Engineer: The target is a pullulanase from Celerinatantimonas, possibly just one domain: MKNVHFGLFLVGALLLAGCSSHPSMYATGSRVQIDRPIYLRGVFTWWDADEQYQLHPVSGQQGLWMTEVDLIADGRPYEWKIGDKDWHCGTDFGYKTDSSILKVGQKRVVDACAEFNSIKFIPKTDGTYQFFLDLREQEPVVYIRKKD

The starting design is a 76-residue minibinder: MNKVRFTAYLSRAYKKNSGNPEAQELLKEIYEILKKGGFEAVRDYLAKFSDEELAAYSDELLDVRRLAEKYASAKR

Co-folded model of the target and the binder:
Amino acid sequence: MKNVHFGLFLVGALLLAGCSSHPSMYATGSRVQIDRPIYLRGVFTWWDADEQYQLHPVSGQQGLWMTEVDLIADGRPYEWKIGDKDWHCGTDFGYKTDSSILKVGQKRVVDACAEFNSIKFIPKTDGTYQFFLDLREQEPVVYIRKKD
Amino acid sequence: MNKVRFTAYLSRAYKKNSGNPEAQELLKEIYEILKKGGFEAVRDYLAKFSDEELAAYSDELLDVRRLAEKYASAKR
């Protein structure tokens, strides 16, 4: 199995010179297309899709999406997800089986059809937090930054 | 920012009261009032209840009224 795969890859790469990237069993890229509005939704929105928290593309960084929310650091986790108004599979982002708290600067792979698994965040200070959905990676990734 | 914190409190209280549909219905009503008229409308709505009436729903509803009073006074 491994020897056949290795041999075919080498020959193909040499002959094609510009092989398009395509998914393999080890490096399946993200195939998520954002074809509807997506929102940061959570306990702070009654889980509603609020236009204030719609994610938008980051200028000059195709495939990176962002929105902001002002949070109060009171020691309690904010539970959240990113998803469309109706939680369609493909635009229903959250943890698959992980329940860990996402920390500022930490990048985590998410499922695009997450169903029930919300993500927890505990801000350390009051302020504006940027929530990113990064579709430039092989799998969808989320992370949070505090706005300077 | 007060709306984010208050809405989060309402959402958590709603989930905590999953076995108490009357409390859940009141919490949902409070959220709808917040959306339409802000903290001042929530304060005015809840002022119509006695402490005993709110406590009969749940202790969370006493806290919700106190927070709404606080945030209505903060003028944010």

How does it sit?

Analyst: Mainly through its first helix, against a patch of target loops and short strands. The binder's Thr7, Leu10 and Tyr14, with Lys28 and Tyr31 from the second helix, surround the target's Trp46. Binder Ala8 and Ser11 hydrogen-bond to the backbone of target Val43, while binder Arg5 forms a salt bridge with target Asp74. All structures and outcomes here are computed rather than measured, with each edit's effect inferred from a prediction of the interface.

Engineer: Each mutant is compared with the best design so far, the reference. The first has threonine in place of both Tyr9 and Ser11, and tryptophan in place of Arg12. Beneficial, detrimental or neutral?

Analyst: Beneficial, the predictions say, so it becomes the reference. Arg12 held a positive charge beside the target's Arg76. Trp12 removes that likely repulsion and lies against target Val43, Arg76 and Tyr78. Thr11 keeps serine's hydrogen bond and also reaches Trp46, while position 9 loses only a glancing contact. Binder Lys15 gains a salt bridge with target Glu79. No single edit can be credited.

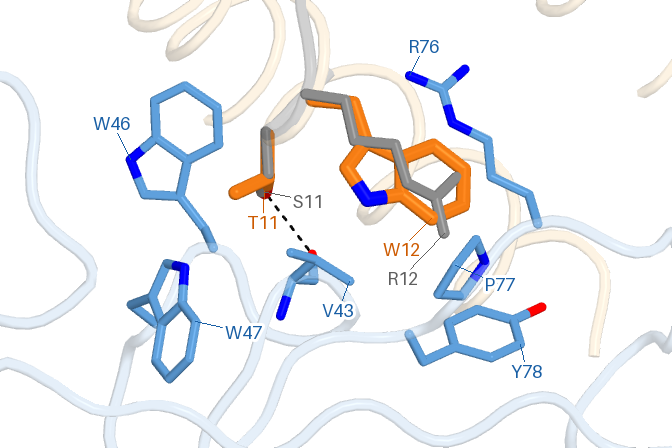
Tryptophan in place of Arg12 and threonine in place of Ser11 near target Val43, Trp46, Arg76 and Tyr78, with old side chains gray, new ones orange and target residues blue. Dashes in these pictures mark polar contacts in a single prediction; the text follows the consensus of the predictions, so the two can differ.

Engineer: Suppose the binder takes tyrosine in place of Thr7, glutamate in place of Lys15 and isoleucine in place of Lys28. Is that an upgrade?

Analyst: No, a large predicted downgrade. Thr7 fits against target Phe44, Thr45 and Trp46, but Tyr7 misses Trp46. Ile28 and Thr11 also slip from that ring, and Glu15 turns the salt bridge into a meeting of like charges. Any of these could contribute.

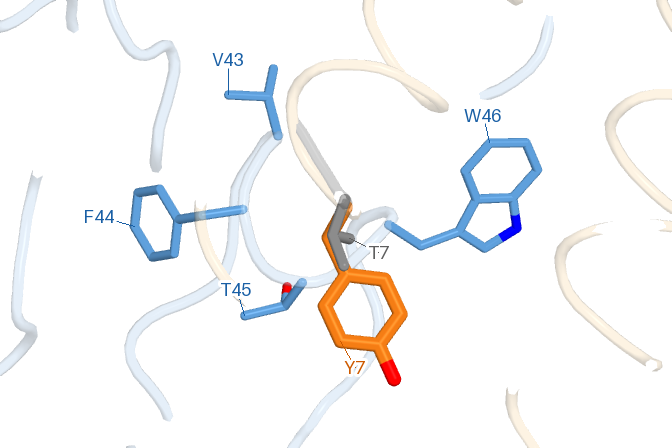
Tyrosine in place of Thr7, with target Phe44, Thr45 and Trp46.

Engineer: Does histidine in place of Arg5 tend to improve or spoil binding?

Analyst: It is predicted to improve it, and is carried forward. His5 still rests on the target's Ile72 and Asp74, with a hydrogen bond replacing the salt bridge. Binder Trp12 now also reaches Asp74 and Pro77, so the shorter side chain may let the helix settle more closely.

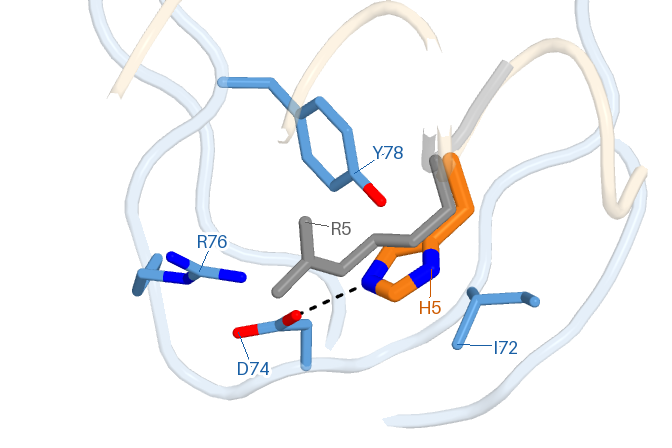
Histidine in place of Arg5, with target Ile72 and Asp74.

Engineer: How would you label tyrosine in place of Leu10?

Analyst: Strongly detrimental in the prediction. Leu10 lies against the target's Trp46, and with tyrosine no reliable binding arrangement emerges. A longer, rigid ring may not fit there, though there are no new contacts to confirm it.

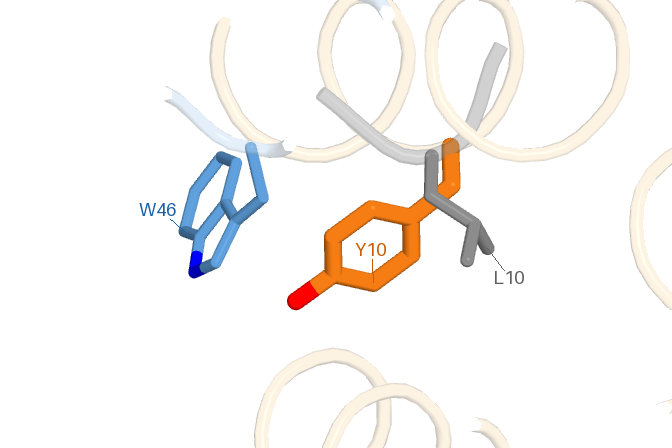
Tyrosine in place of Leu10, with target Trp46.

Engineer: Would phenylalanine in place of Ala8 be an upgrade?

Analyst: No, a steep computed downgrade. Ala8 nestles against target Val43, Phe44 and Tyr78. Phe8 adds contacts with Arg76 and Pro77, but the backbone hydrogen bond to Val43 disappears, and binder His5 and Trp12 lose some packing. The ring probably wedges the helix away.

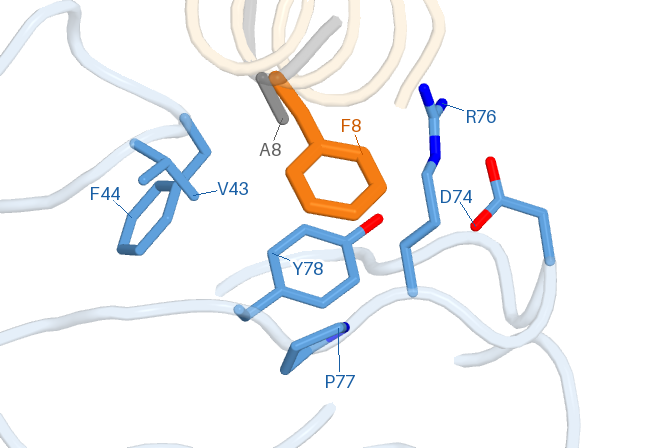
Phenylalanine in place of Ala8, with target Val43, Phe44, Arg76 and Tyr78.

Engineer: What does phenylalanine in place of Trp12 do to binding?

Analyst: It is expected to spoil it badly. Trp12 spans the target's Val43, Asp74, Arg76, Pro77 and Tyr78, and hydrogen-bonds to the Pro77 backbone. Phe12 keeps only Val43 and Arg76. This site seems to need tryptophan's broad surface and perhaps its ring NH, which phenylalanine lacks.

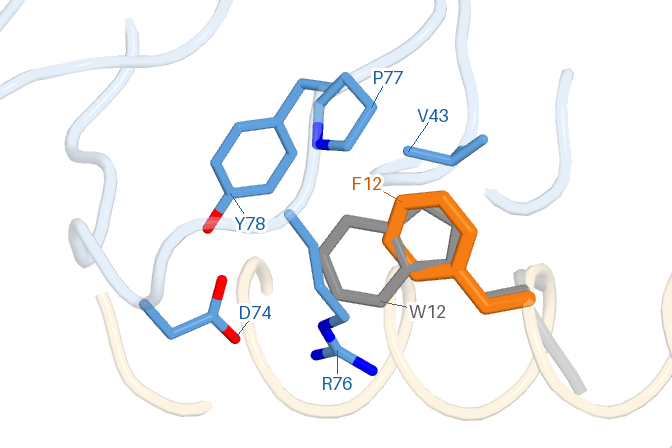
Phenylalanine in place of Trp12, with target Val43, Arg76, Pro77 and Tyr78.

Engineer: Next is arginine in place of each of Ala8, Tyr14 and Lys28. Which label fits?

Analyst: Detrimental, by a wide predicted margin. Arg8 keeps the backbone bond to target Val43 and adds a salt bridge with Asp74, plus hydrogen bonds to the Arg76 and Pro77 backbone. Arg14 adds one to the Trp46 backbone. However, Arg8 leaves Phe44, Arg28 only grazes Trp46, and binder His5, Thr11 and Trp12 all lose packing. The new polar bonds apparently cannot repay the looser fit.

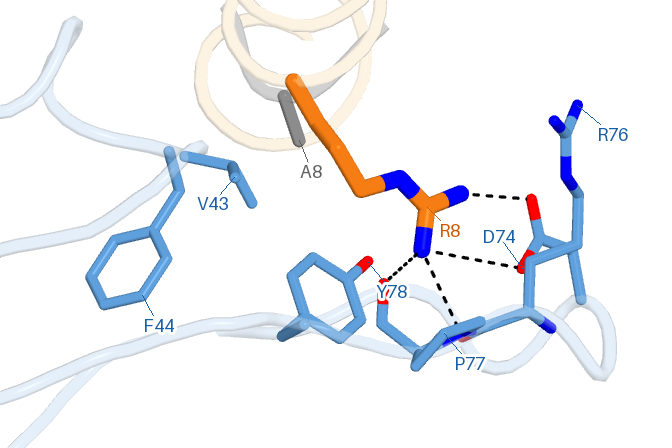
Arginine in place of Ala8, with target Val43, Asp74, Arg76 and Pro77.

Engineer: Suppose we put glutamate in place of Thr7, aspartate in place of Thr9 and valine in place of Tyr31. An upgrade?

Analyst: No, a major predicted downgrade, with the binder's placement left uncertain. Glu7 would bring charge against the target's Phe44 and Trp46. Valine cannot reproduce Tyr31's hydrogen bonds to target Thr45 and Asp48. Either is a plausible cause, and Asp9 cannot be excluded, although Thr9 hardly meets the target.

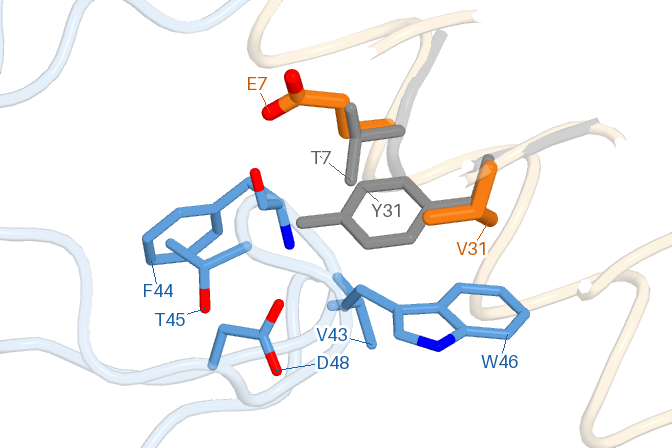
Glutamate in place of Thr7 and valine in place of Tyr31, laid onto the reference's pose, with target Phe44, Thr45, Trp46 and Asp48.

Engineer: Is binding helped or harmed by isoleucine in place of Thr11?

Analyst: Greatly harmed, as modelled. Ile11 still touches the target's Val43 and Trp46, but has no hydroxyl for the Val43 backbone. Binder His5, Ala8 and Trp12 lose contacts too, despite a new salt bridge from binder Lys35 to target Asp48. Serine and threonine both make that hydrogen bond, which probably helps position the helix.

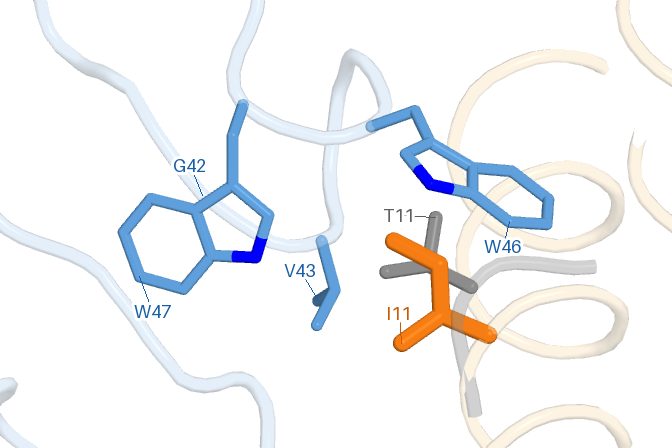
Isoleucine in place of Thr11, with target Val43 and Trp46.

Engineer: Choose a label for leucine in place of His5, phenylalanine in place of Thr7 and arginine in place of Lys15.

Analyst: Heavily detrimental in the prediction, with no dependable placement. Leucine cannot make histidine's bond to target Asp74, and Phe7 may be too bulky beside Phe44 and Trp46. Arg15 preserves the positive charge near Glu79 and looks milder, but the effects cannot be separated.

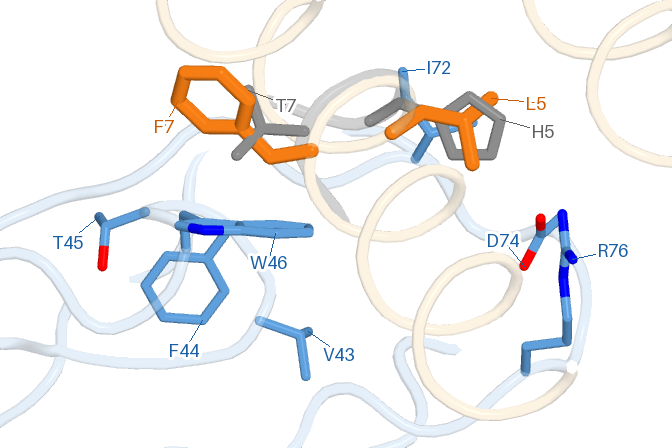
Phenylalanine in place of Thr7 and leucine in place of His5, with target Phe44, Trp46, Ile72 and Asp74.

Engineer: Would tyrosine in place of Val4, serine in place of His5 and histidine in place of Lys35 make an upgrade?

Analyst: No, a sharp predicted downgrade, again without a trustworthy pose. Tyrosine could overcrowd Val4's spot against target Phe44 and Val69, and serine may be too short to span Ile72 and Asp74. Lys35 only brushes target Asp48, so seems a less likely cause.

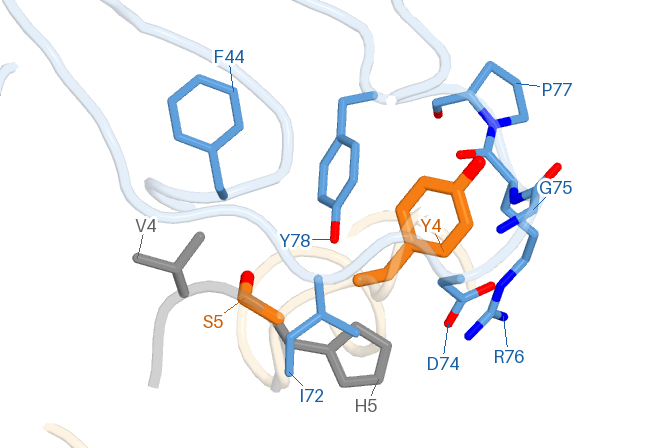
Tyrosine in place of Val4 and serine in place of His5, laid onto the reference's pose, with target Phe44, Ile72 and Asp74.

Engineer: Do alanine in place of Val4, isoleucine in place of Thr7 and glutamate in place of Lys15 improve or spoil binding?

Analyst: Together they are predicted to improve it, giving a new reference. Ile7 keeps threonine's contacts with target Phe44, Thr45 and Trp46, and its branched, nonpolar shape plausibly suits those rings. Ala4 only skims Phe44 and Val69. Glu15 trades the salt bridge for a hydrogen bond to target Trp47, despite the like charge of Glu79. The contacts don't establish which edit helps, but Glu15 is tolerable here, so it may not explain the earlier loss with Tyr7.

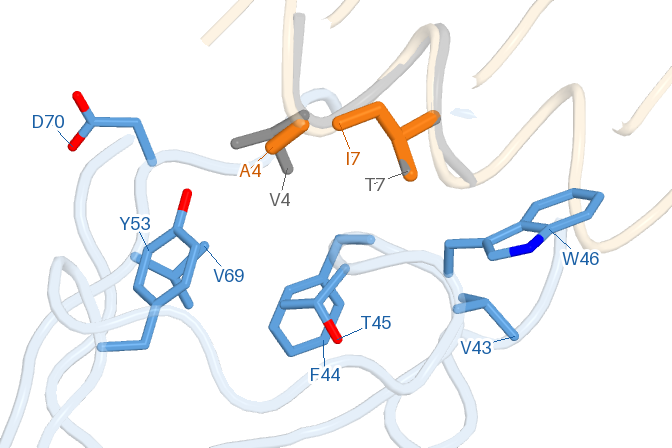
Isoleucine in place of Thr7 and alanine in place of Val4, with target Phe44, Thr45, Trp46 and Val69.

Engineer: What is the label for alanine in place of Lys28?

Analyst: Neutral, as computed, so Lys28 stays. Alanine gives up most of lysine's contact with target Trp46, which suggests that contact contributes little.

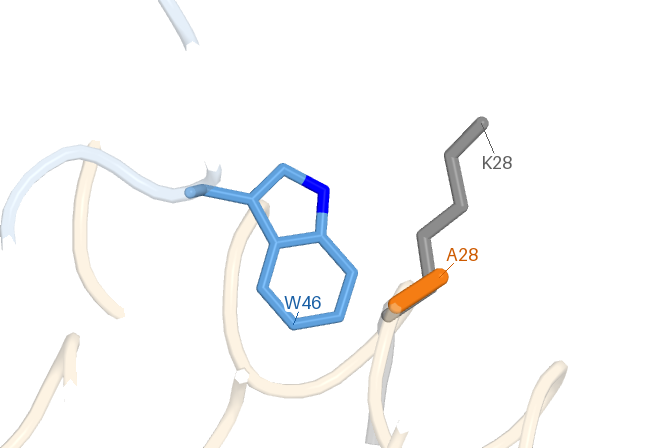
Alanine in place of Lys28, with target Trp46.

Engineer: Suppose we use leucine in place of both His5 and Ala8, and serine in place of Glu15. Is that an upgrade?

Analyst: No, a large modelled downgrade, and the binder finds no convincing position. Leu5 cannot hydrogen-bond to target Asp74, nor is serine likely to reach Trp47 as glutamate does. Leu8 may crowd Val43 and Tyr78, consistent with the other enlargements of Ala8.

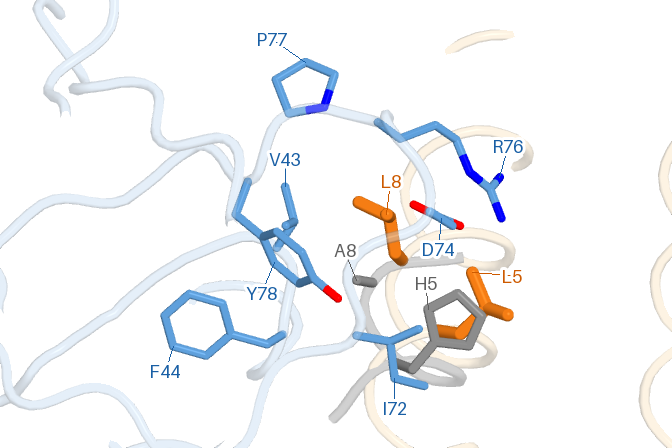
Leucine in place of Ala8 and His5, with target Val43, Ile72, Asp74 and Tyr78.

Engineer: Does serine in place of Glu15, alone, improve or spoil binding?

Analyst: It is predicted to do neither, so Glu15 stays. Ser15 makes no lasting contact, shedding both the bond to target Trp47 and the like charge near Glu79, which may offset each other. That points to one or both leucines in the previous mutant.

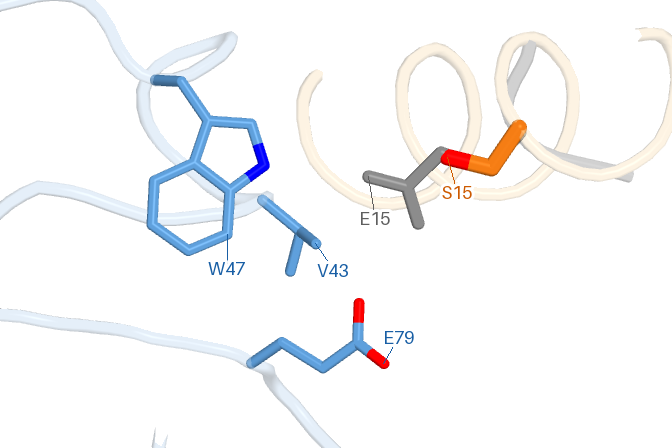
Serine in place of Glu15, with target Trp47 and Glu79.

Engineer: Which label suits valine in place of Ala4, lysine in place of His5 and aspartate in place of Tyr31?

Analyst: Markedly detrimental, by prediction. Val4 regains its packing on target Phe44 and Val69. Lys5 forms a salt bridge with Asp74, but binder Trp12 loses that residue, echoing the arrangement with Arg5. Asp31 touches and hydrogen-bonds to Trp46, yet drops tyrosine's bond to Asp48. The blame may be shared.

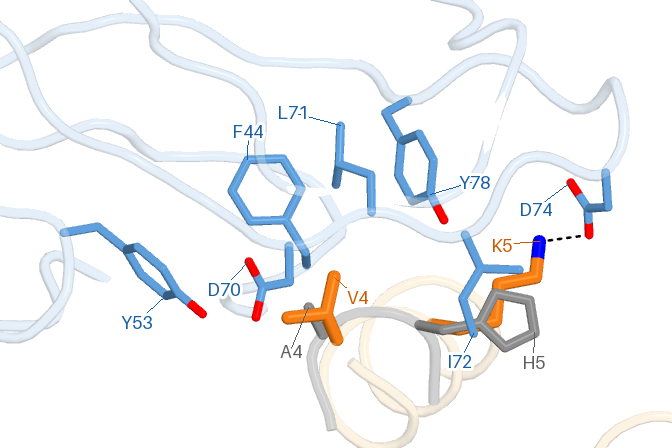
Lysine in place of His5 and valine in place of Ala4, with target Phe44, Ile72 and Asp74.

Engineer: Which design comes out best overall?

Analyst: The reference carrying the edits to Ala4, His5, Ile7, Thr9, Thr11, Trp12 and Glu15. It is predicted to bind far better than the start, with a confidently modelled interface: MNKAHFIATLTWAYEKNSGNPEAQELLKEIYEILKKGGFEAVRDYLAKFSDEELAAYSDELLDVRRLAEKYASAKR

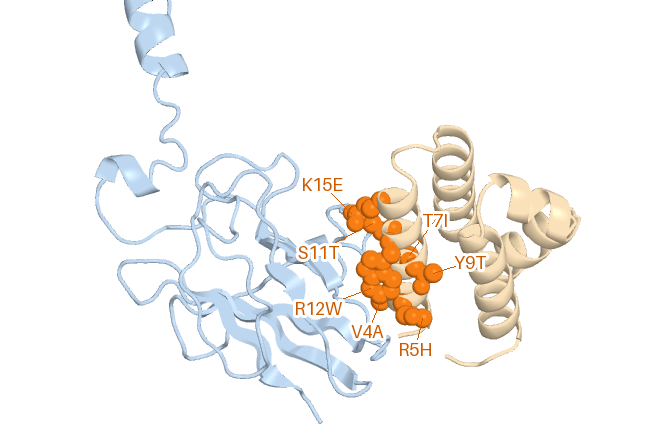
The whole final complex, target pale blue and binder pale orange, with side chains that differ from the start as orange spheres.

Engineer: So what does this target want from a binder?

Analyst: The predictions favor a first helix held close to the target's Val43, with tiny Ala8 for the backbone hydrogen bond and a hydroxyl at position 11. They favor tryptophan at 12, covering the target from Asp74 to Tyr78, and histidine at 5, against Ile72 and Asp74. Around target Trp46, they prefer leucine at 10 and, on evidence from combined edits only, a compact branched residue at 7 and tyrosines at 14 and 31. Binder positions 15 and 28 look more forgiving.

They argue against bulk at 8, tyrosine at 10, a smaller ring at 12 and, less certainly, aromatic rings at 4 or 7. Avoid adding salt bridges at the expense of close packing.